Scientist: What surface does this minibinder cover on the RNase III domain of Ribonuclease 3 2 from Nostoc sp.?

The target sequence is LESLVRKLGLPITAPIKWELLDLALTHPTVSESANYEQLEFVGDAVVRLAAAVMLWETYPDCPVGDFAAIRSVLVSDRILAQLAREYGLELHLLVAGSATSDKIGQESRLADAFEAVLGALYLSTS

The 63-residue starting binder is MSEELRRRLEEVARQQNGEFLPRVRRRARTPEEFIEGLFDGRRAFVDRALRVIREYNAERAAQ

A model of the two together, with the target as the first chain:
């Protein structure tokens, strides 16, 4: 876990609920009852808010319809998986062996796990 | 959003290469700061996407 936190650029002393971060890295194929899905639900809202605020602050003359179009791509599985890869998240995600051979699902798994990590980080700040 | 516009925007996202967030750019000291800066490294994508949207809208208005 500390390795991932360093790759995110956060100090190890940052106020992180480590049990939540560990849960965010657990794919449902590893544990049906204790996995990243609820954190992913929180993270979906977090990532949408972060994108909206960045657009509001950076592009004040942009029509709302343009914001909606851009945000839908910014929070897509493609962009989120790309961000996850830039932070090396794939090296930390726990997935059962049967799921690791599914190339079609790899992008979605990374995107979902990244949202879960963002959910864990958000819940660490309250 | 029309399917054609979405297809164009997804092409911009696919072509986005090398816009790489530096590991040590302005440090986030807290999880909140990390989240606030999550998309700072995607500004070039947003600028290109805005140009694509403007071009698409101009094409539609000329019809």

Colleague: Its three helices cover a mostly helical face of the target, along with some adjoining loops. The structures and binding effects are all computed, not measured, and may be mistaken.

Scientist: Each mutant builds on the running best, initially the starting binder. Does A28L compromise binding?

Colleague: No, predicted binding matches the start. The binder's loop residue Ala28 only grazes the target's Gly9, Leu10 and Pro11. Leucine rests against the first two, but the binder's Phe34 loses the target's Leu10, perhaps offsetting the gain. Alanine stays.

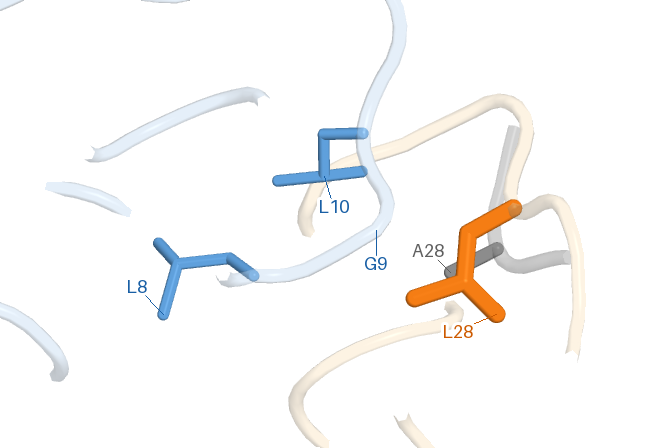
A28L beside the target's Leu8, Gly9 and Leu10, with the old side chain gray, the new one orange and target residues blue. Here and below, any dashes link polar atoms that lie close in one sampled model; the text follows the consensus of the predictions, so the two can differ.

Scientist: Should I expect R14L/N17V to leave binding intact, or change it?

Colleague: Expect a change for the better. In the binder's first helix, Arg14 sits near the target's Arg78, positive beside positive, and Asn17 has no lasting contact. Leucine now lies against the target's Arg78, Ile79 and Gln82, and valine against its Gln82, Leu83 and Glu86. The binder's Glu10 gains a salt bridge to the target's Arg78, while binder Arg42 loses one to target Glu86. Less repulsion and more nonpolar packing may both contribute. Both mutations carry forward.

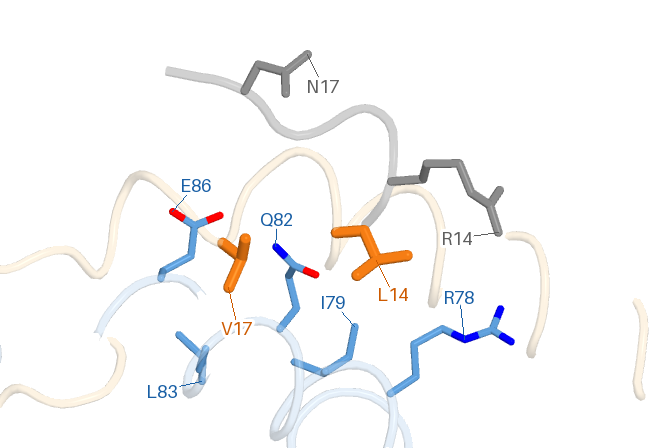
R14L/N17V with the target's Arg78, Ile79, Gln82, Leu83 and Glu86, the old binder overlaid on the new pose.

Scientist: Is the effect of F20Y/L38F on affinity positive, negative, or null?

Colleague: Negative, as modelled, so neither is kept. In the first helix, tyrosine gives up phenylalanine's contact with the target's Leu83. In the second, the new ring at 38 reaches that leucine while retaining the target's Phe114 and Leu118. The added hydroxyl or the added bulk could be responsible.

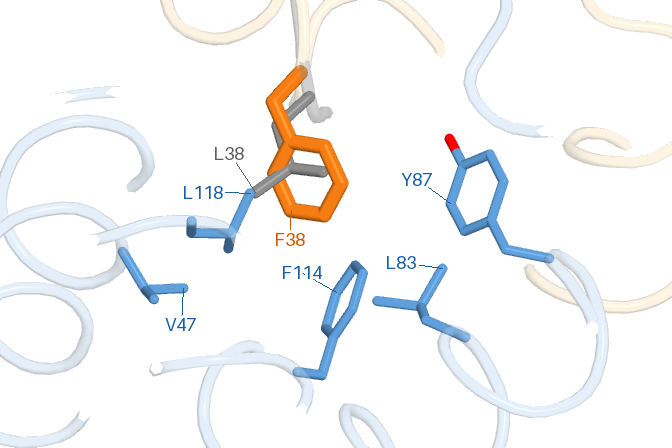
L38F among the target's Val47, Leu83, Tyr87, Phe114 and Leu118.

Scientist: Is the F45I mutant worse at binding than the running best?

Colleague: Yes, it's predicted to be worse. Phe45, in the binder's third helix, lies against the target's Ile70 and Leu74, whereas isoleucine just brushes the latter. It is still hydrophobic but seems to lack the reach, so phenylalanine stays.

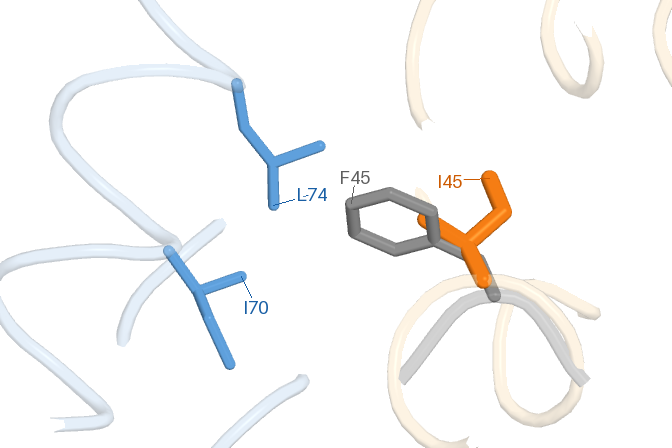
F45I beside the target's Ile70 and Leu74.

Scientist: Does I35L compromise binding relative to the running best?

Colleague: No, the prediction is about level. Leucine keeps this second-helix position against the target's Val46, Leu121 and Tyr122 and adds its Leu118, which the binder's Phe34 loses. The packing looks merely redistributed, and isoleucine is retained.

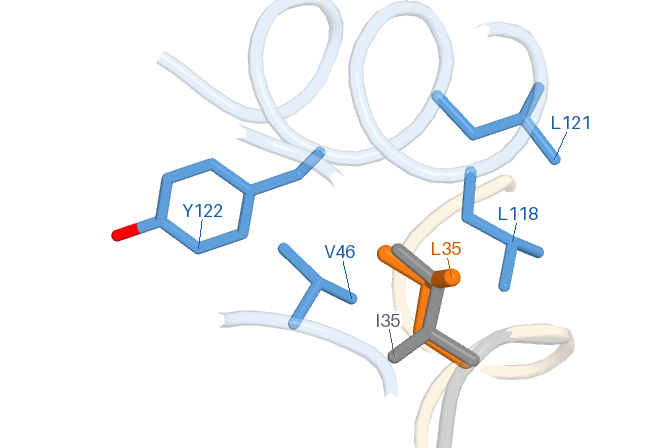
I35L with the target's Val46, Leu118, Leu121 and Tyr122.

Scientist: Would L9F leave binding intact, or change it?

Colleague: It changes predicted binding greatly for the worse and is dropped. Either side chain on the first helix touches the target's Ala69 and Val73. Elsewhere, binder Arg43 loses its hydrogen bond to target Tyr59, and binder Phe45 leaves target Ile70. The larger ring may wedge the surfaces apart.

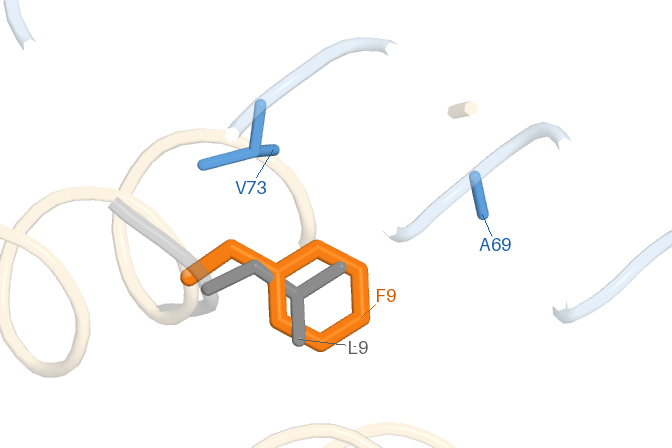
L9F beside the target's Ala69 and Val73.

Scientist: Is V17I positive, negative, or null for affinity?

Colleague: Null, in the prediction. Both side chains meet the target's Gln82, Leu83 and Glu86. The site appears to accept an extra carbon without rewarding it, so valine remains.

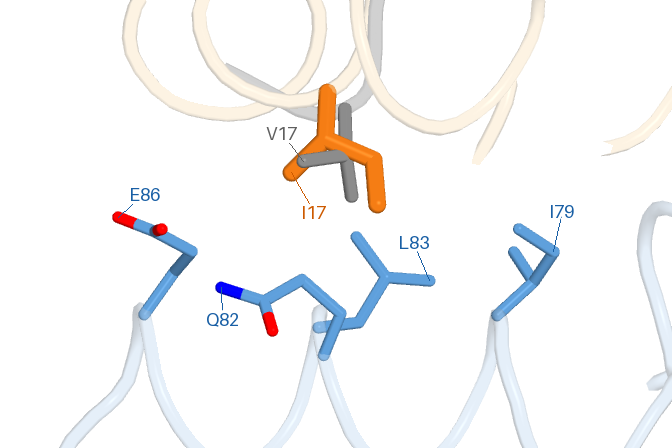
V17I with the target's Ile79, Gln82, Leu83 and Glu86.

Scientist: Is the P22A mutant a worse binder than the running best?

Colleague: No, it's computed to be better and becomes the running best. Neither residue has a steady target contact, but the binder's Phe20 gains the target's Leu74, and binder Phe39 gains target Leu83. Proline lacks the backbone hydrogen used in helical hydrogen bonds, so alanine may let the first helix settle more favorably.

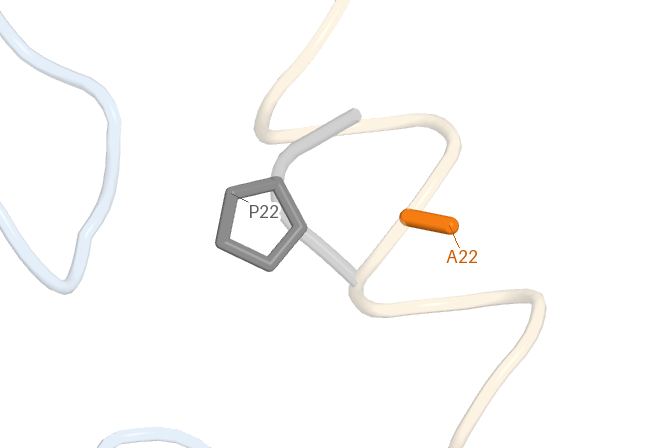
P22A, with the old binder overlaid on the new pose and no target residue near enough to draw.

Scientist: Does E32R compromise binding?

Colleague: No, modelled binding is about equal. Glutamate in the binder's second helix leans on the target's Thr125, which arginine only skims. Neither that contact nor the charge seems important, and glutamate stays.

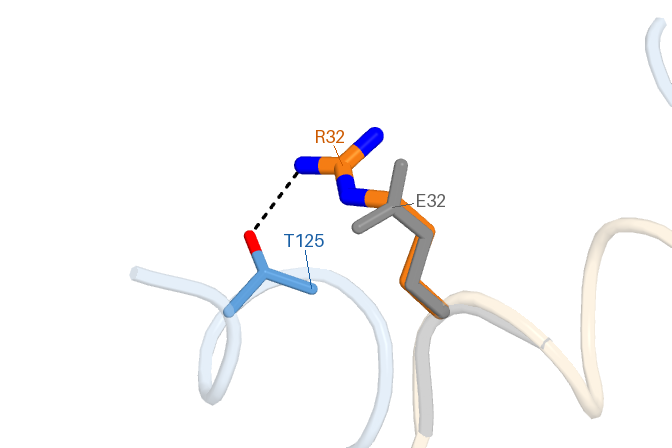
E32R beside the target's Thr125.

Scientist: Should I expect F39L/F45Y to preserve binding, or change it?

Colleague: Expect it to become far worse. The binder's loop residue Phe39 nestles among the target's Val47, Ala50, Ala51, Met54, Leu74 and Leu83, and leucine keeps only the alanines. Tyrosine at 45 hydrogen-bonds to the backbone of the target's Ile70 and gains its Val73 but loses its Met54. An underfilled pocket is a plausible cause, though the mutations' effects can't be separated. Both are discarded.

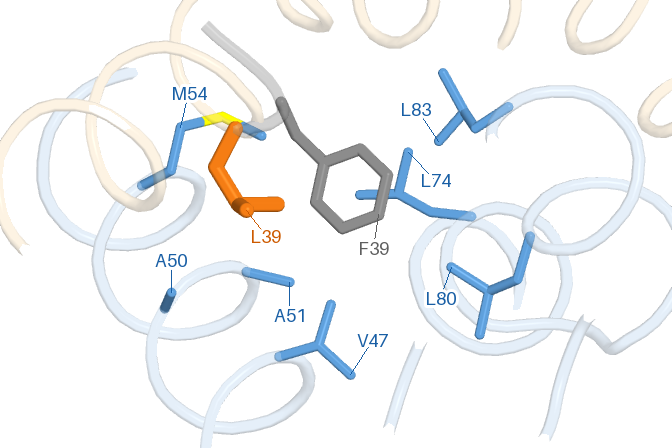
F39L among the target's Val47, Ala50, Ala51, Met54, Leu74 and Leu83.

Scientist: Is the effect of F39R positive, negative, or null?

Colleague: Negative for predicted affinity. Arginine touches the target's Ala50 and Val53 and forms a salt bridge with its Glu57, but abandons most of phenylalanine's hydrophobic pocket. The charge pair apparently can't repay that loss, so phenylalanine remains.

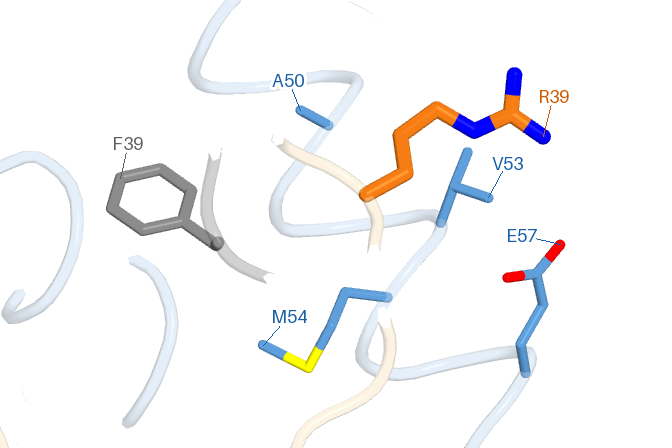
F39R with the target's Ala50, Val53, Met54 and Glu57, the old binder overlaid on the new pose.

Scientist: With P22A now present, is F45I worse than the running best?

Colleague: Yes, predicted binding is worse again. The ring here meets the target's Met54, Ile70 and Leu74, while isoleucine holds no steady contact. That supports the idea that reach matters, and the mutation is dropped.

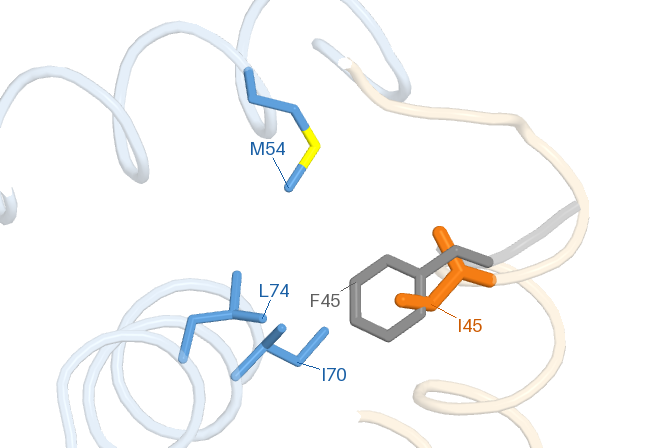
F45I with the target's Met54, Ile70 and Leu74.

Scientist: Does V46L compromise binding?

Colleague: Yes, it's predicted to, so valine stays. Val46, in the binder's third helix, sits against the target's Leu55, Thr58 and Tyr59. Leucine adds the target's Met54 and Ile70, but binder Phe45 loses that methionine, and binder Arg43 loses its hydrogen bond to target Tyr59. Leucine may gain contacts by crowding its neighbors.

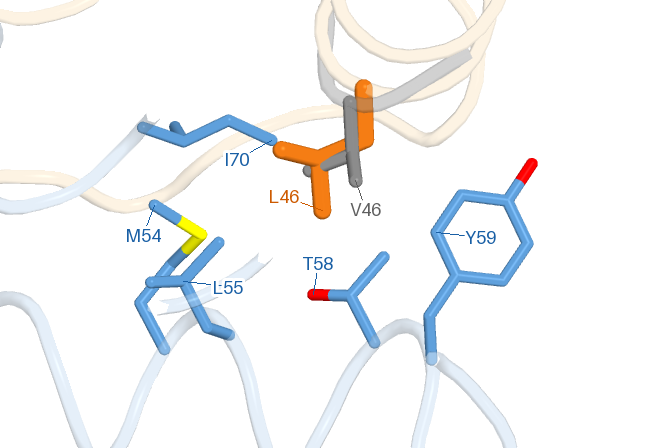
V46L among the target's Met54, Leu55, Thr58, Tyr59 and Ile70.

Scientist: Does R29P leave binding intact, or change it?

Colleague: It changes computed binding for the worse and isn't kept. Both residues only graze the target's loop around Pro11. However, the binder's Arg25 loses a hydrogen bond to the backbone of the target's Lys7, along with its contact to target Gly9. Proline may constrain this binder loop in a way that shifts nearby residues.

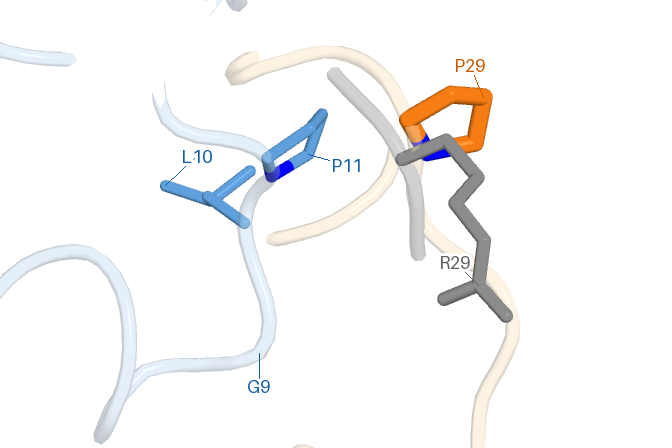
R29P beside the target's Gly9, Leu10 and Pro11.

Scientist: Is the effect of L21V on affinity positive, negative, or null?

Colleague: Positive, in the prediction, and it carries forward. Like leucine, valine rests on the target's Glu86 and Tyr87. The binder's Arg25 gains a hydrogen bond to that glutamate's backbone, and binder Val46 picks up target Met54. A shorter side chain perhaps lets the first helix sit closer.

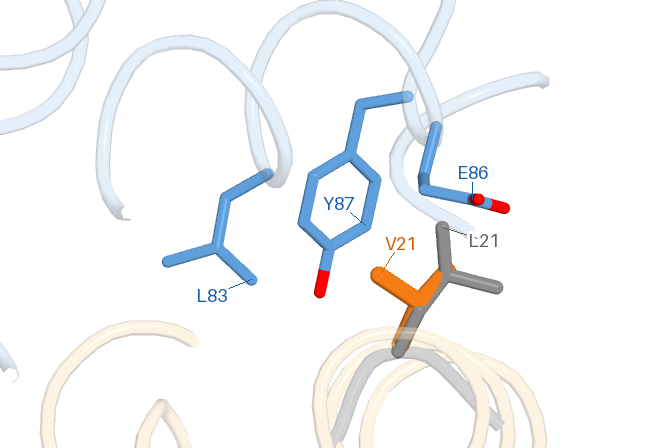
L21V with the target's Leu83, Glu86 and Tyr87.

Scientist: Is the V17N mutant worse at binding than the running best?

Colleague: Yes, it's predicted to be far worse, so valine stays. Restoring asparagine gives a hydrogen bond to the target's Gln82 but sacrifices packing against its Leu83 and Glu86. This isolates one half of R14L/N17V: valine matters in the present binder, probably by covering nonpolar surface. The separate contribution of R14L remains unknown.

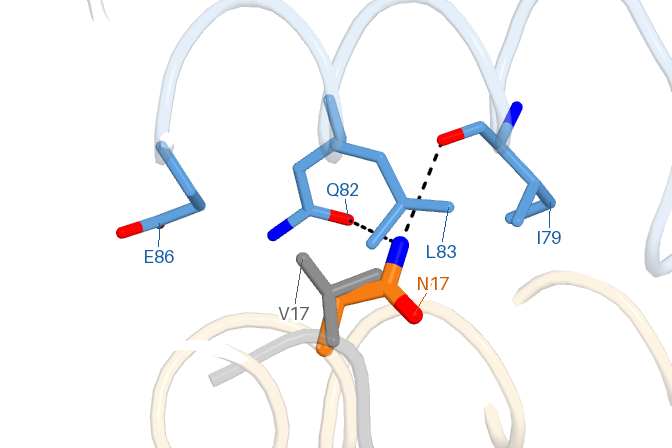
V17N with the target's Ile79, Gln82, Leu83 and Glu86.

Scientist: Does T30M compromise binding?

Colleague: No, it's expected to match the running best. The binder's loop residue Thr30 just brushes the target's Leu10, while methionine reaches the target's Pro15. This contact seems to add little, and threonine is retained.

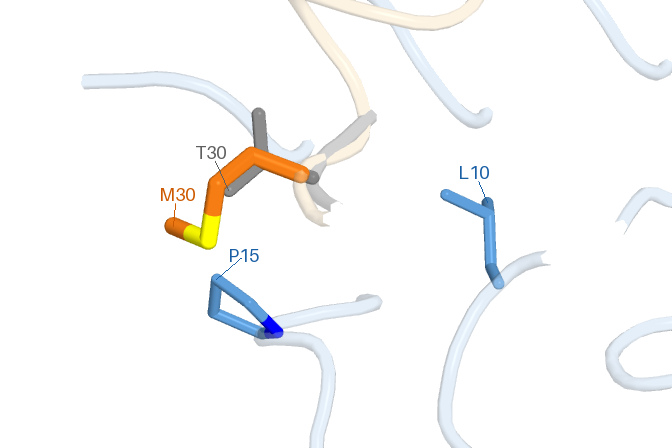
T30M beside the target's Leu10 and Pro15.

Scientist: Should I expect F45Q to leave binding intact, or change it?

Colleague: Expect a large change for the worse. Glutamine keeps none of the ring's contacts with the target's Met54, Ile70 and Leu74, and the binder's Phe20 and Phe39 also lose some packing. A flexible polar side chain seems ill suited to this hydrophobic patch, so phenylalanine stays.

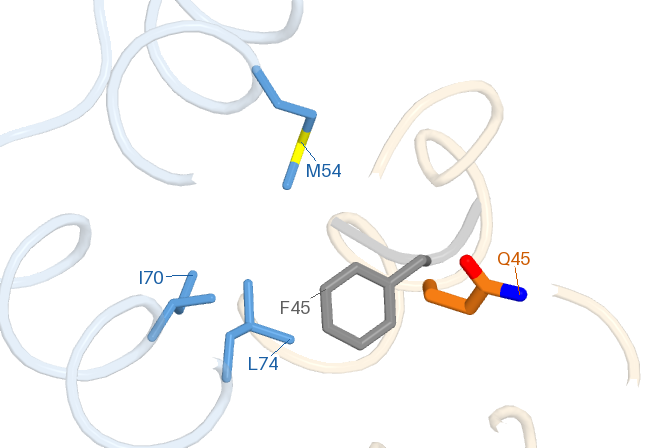
F45Q with the target's Met54, Ile70 and Leu74.

Scientist: Is A49T positive, negative, or null for affinity?

Colleague: Null, as computed. Alanine and threonine both touch the target's Ile70 from the third helix. There appears to be room for the larger residue but no benefit, so alanine remains.

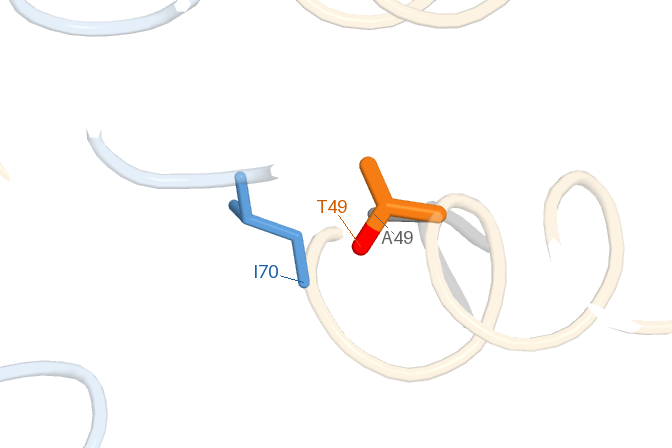
A49T beside the target's Ile70.

Scientist: Which design is best overall?

Colleague: The one carrying R14L/N17V/L21V/P22A. It is predicted to bind far better than the start, and its interface is modelled with confidence.

Its sequence is MSEELRRRLEEVALQQVGEFVARVRRRARTPEEFIEGLFDGRRAFVDRALRVIREYNAERAAQ

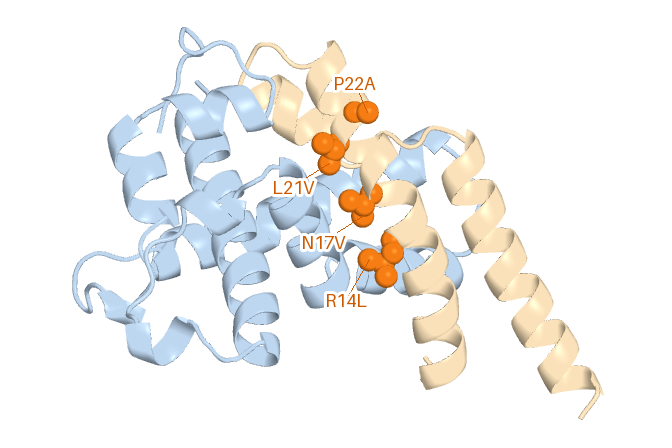
The final complex, with the target pale blue, the binder pale orange and side chains that differ from the start as orange spheres.

Scientist: So what does this target want from a binder?

Colleague: The predictions favor hydrophobic side chains sized to their sites. The binder's Phe39 fills the pocket around the target's Ala50 and Ala51, and binder Phe45 spans the target's Met54, Ile70 and Leu74. Elsewhere smaller does better, with leucine over phenylalanine at binder position 9 and valine over leucine at 21 and 46.

Along the binder's first helix, they favor valine or isoleucine at 17 and alanine over proline at 22. Leucine at 14 avoids a like charge near the target's Arg78, though its benefit is only inferred. The binder's Phe34, Ile35 and Leu38 cover the patch around the target's Leu118 and Leu121, and leucine also serves at 35. The substitutions at binder positions 28, 30, 32 and 49 make little difference.

The predictions argue against giving up the rings at 39 and 45, adding bulk at 9 or 46, and placing proline at 22 or 29. They also disfavor trading nonpolar packing for a hydrogen bond or salt bridge, as asparagine at 17 and arginine at 39 do.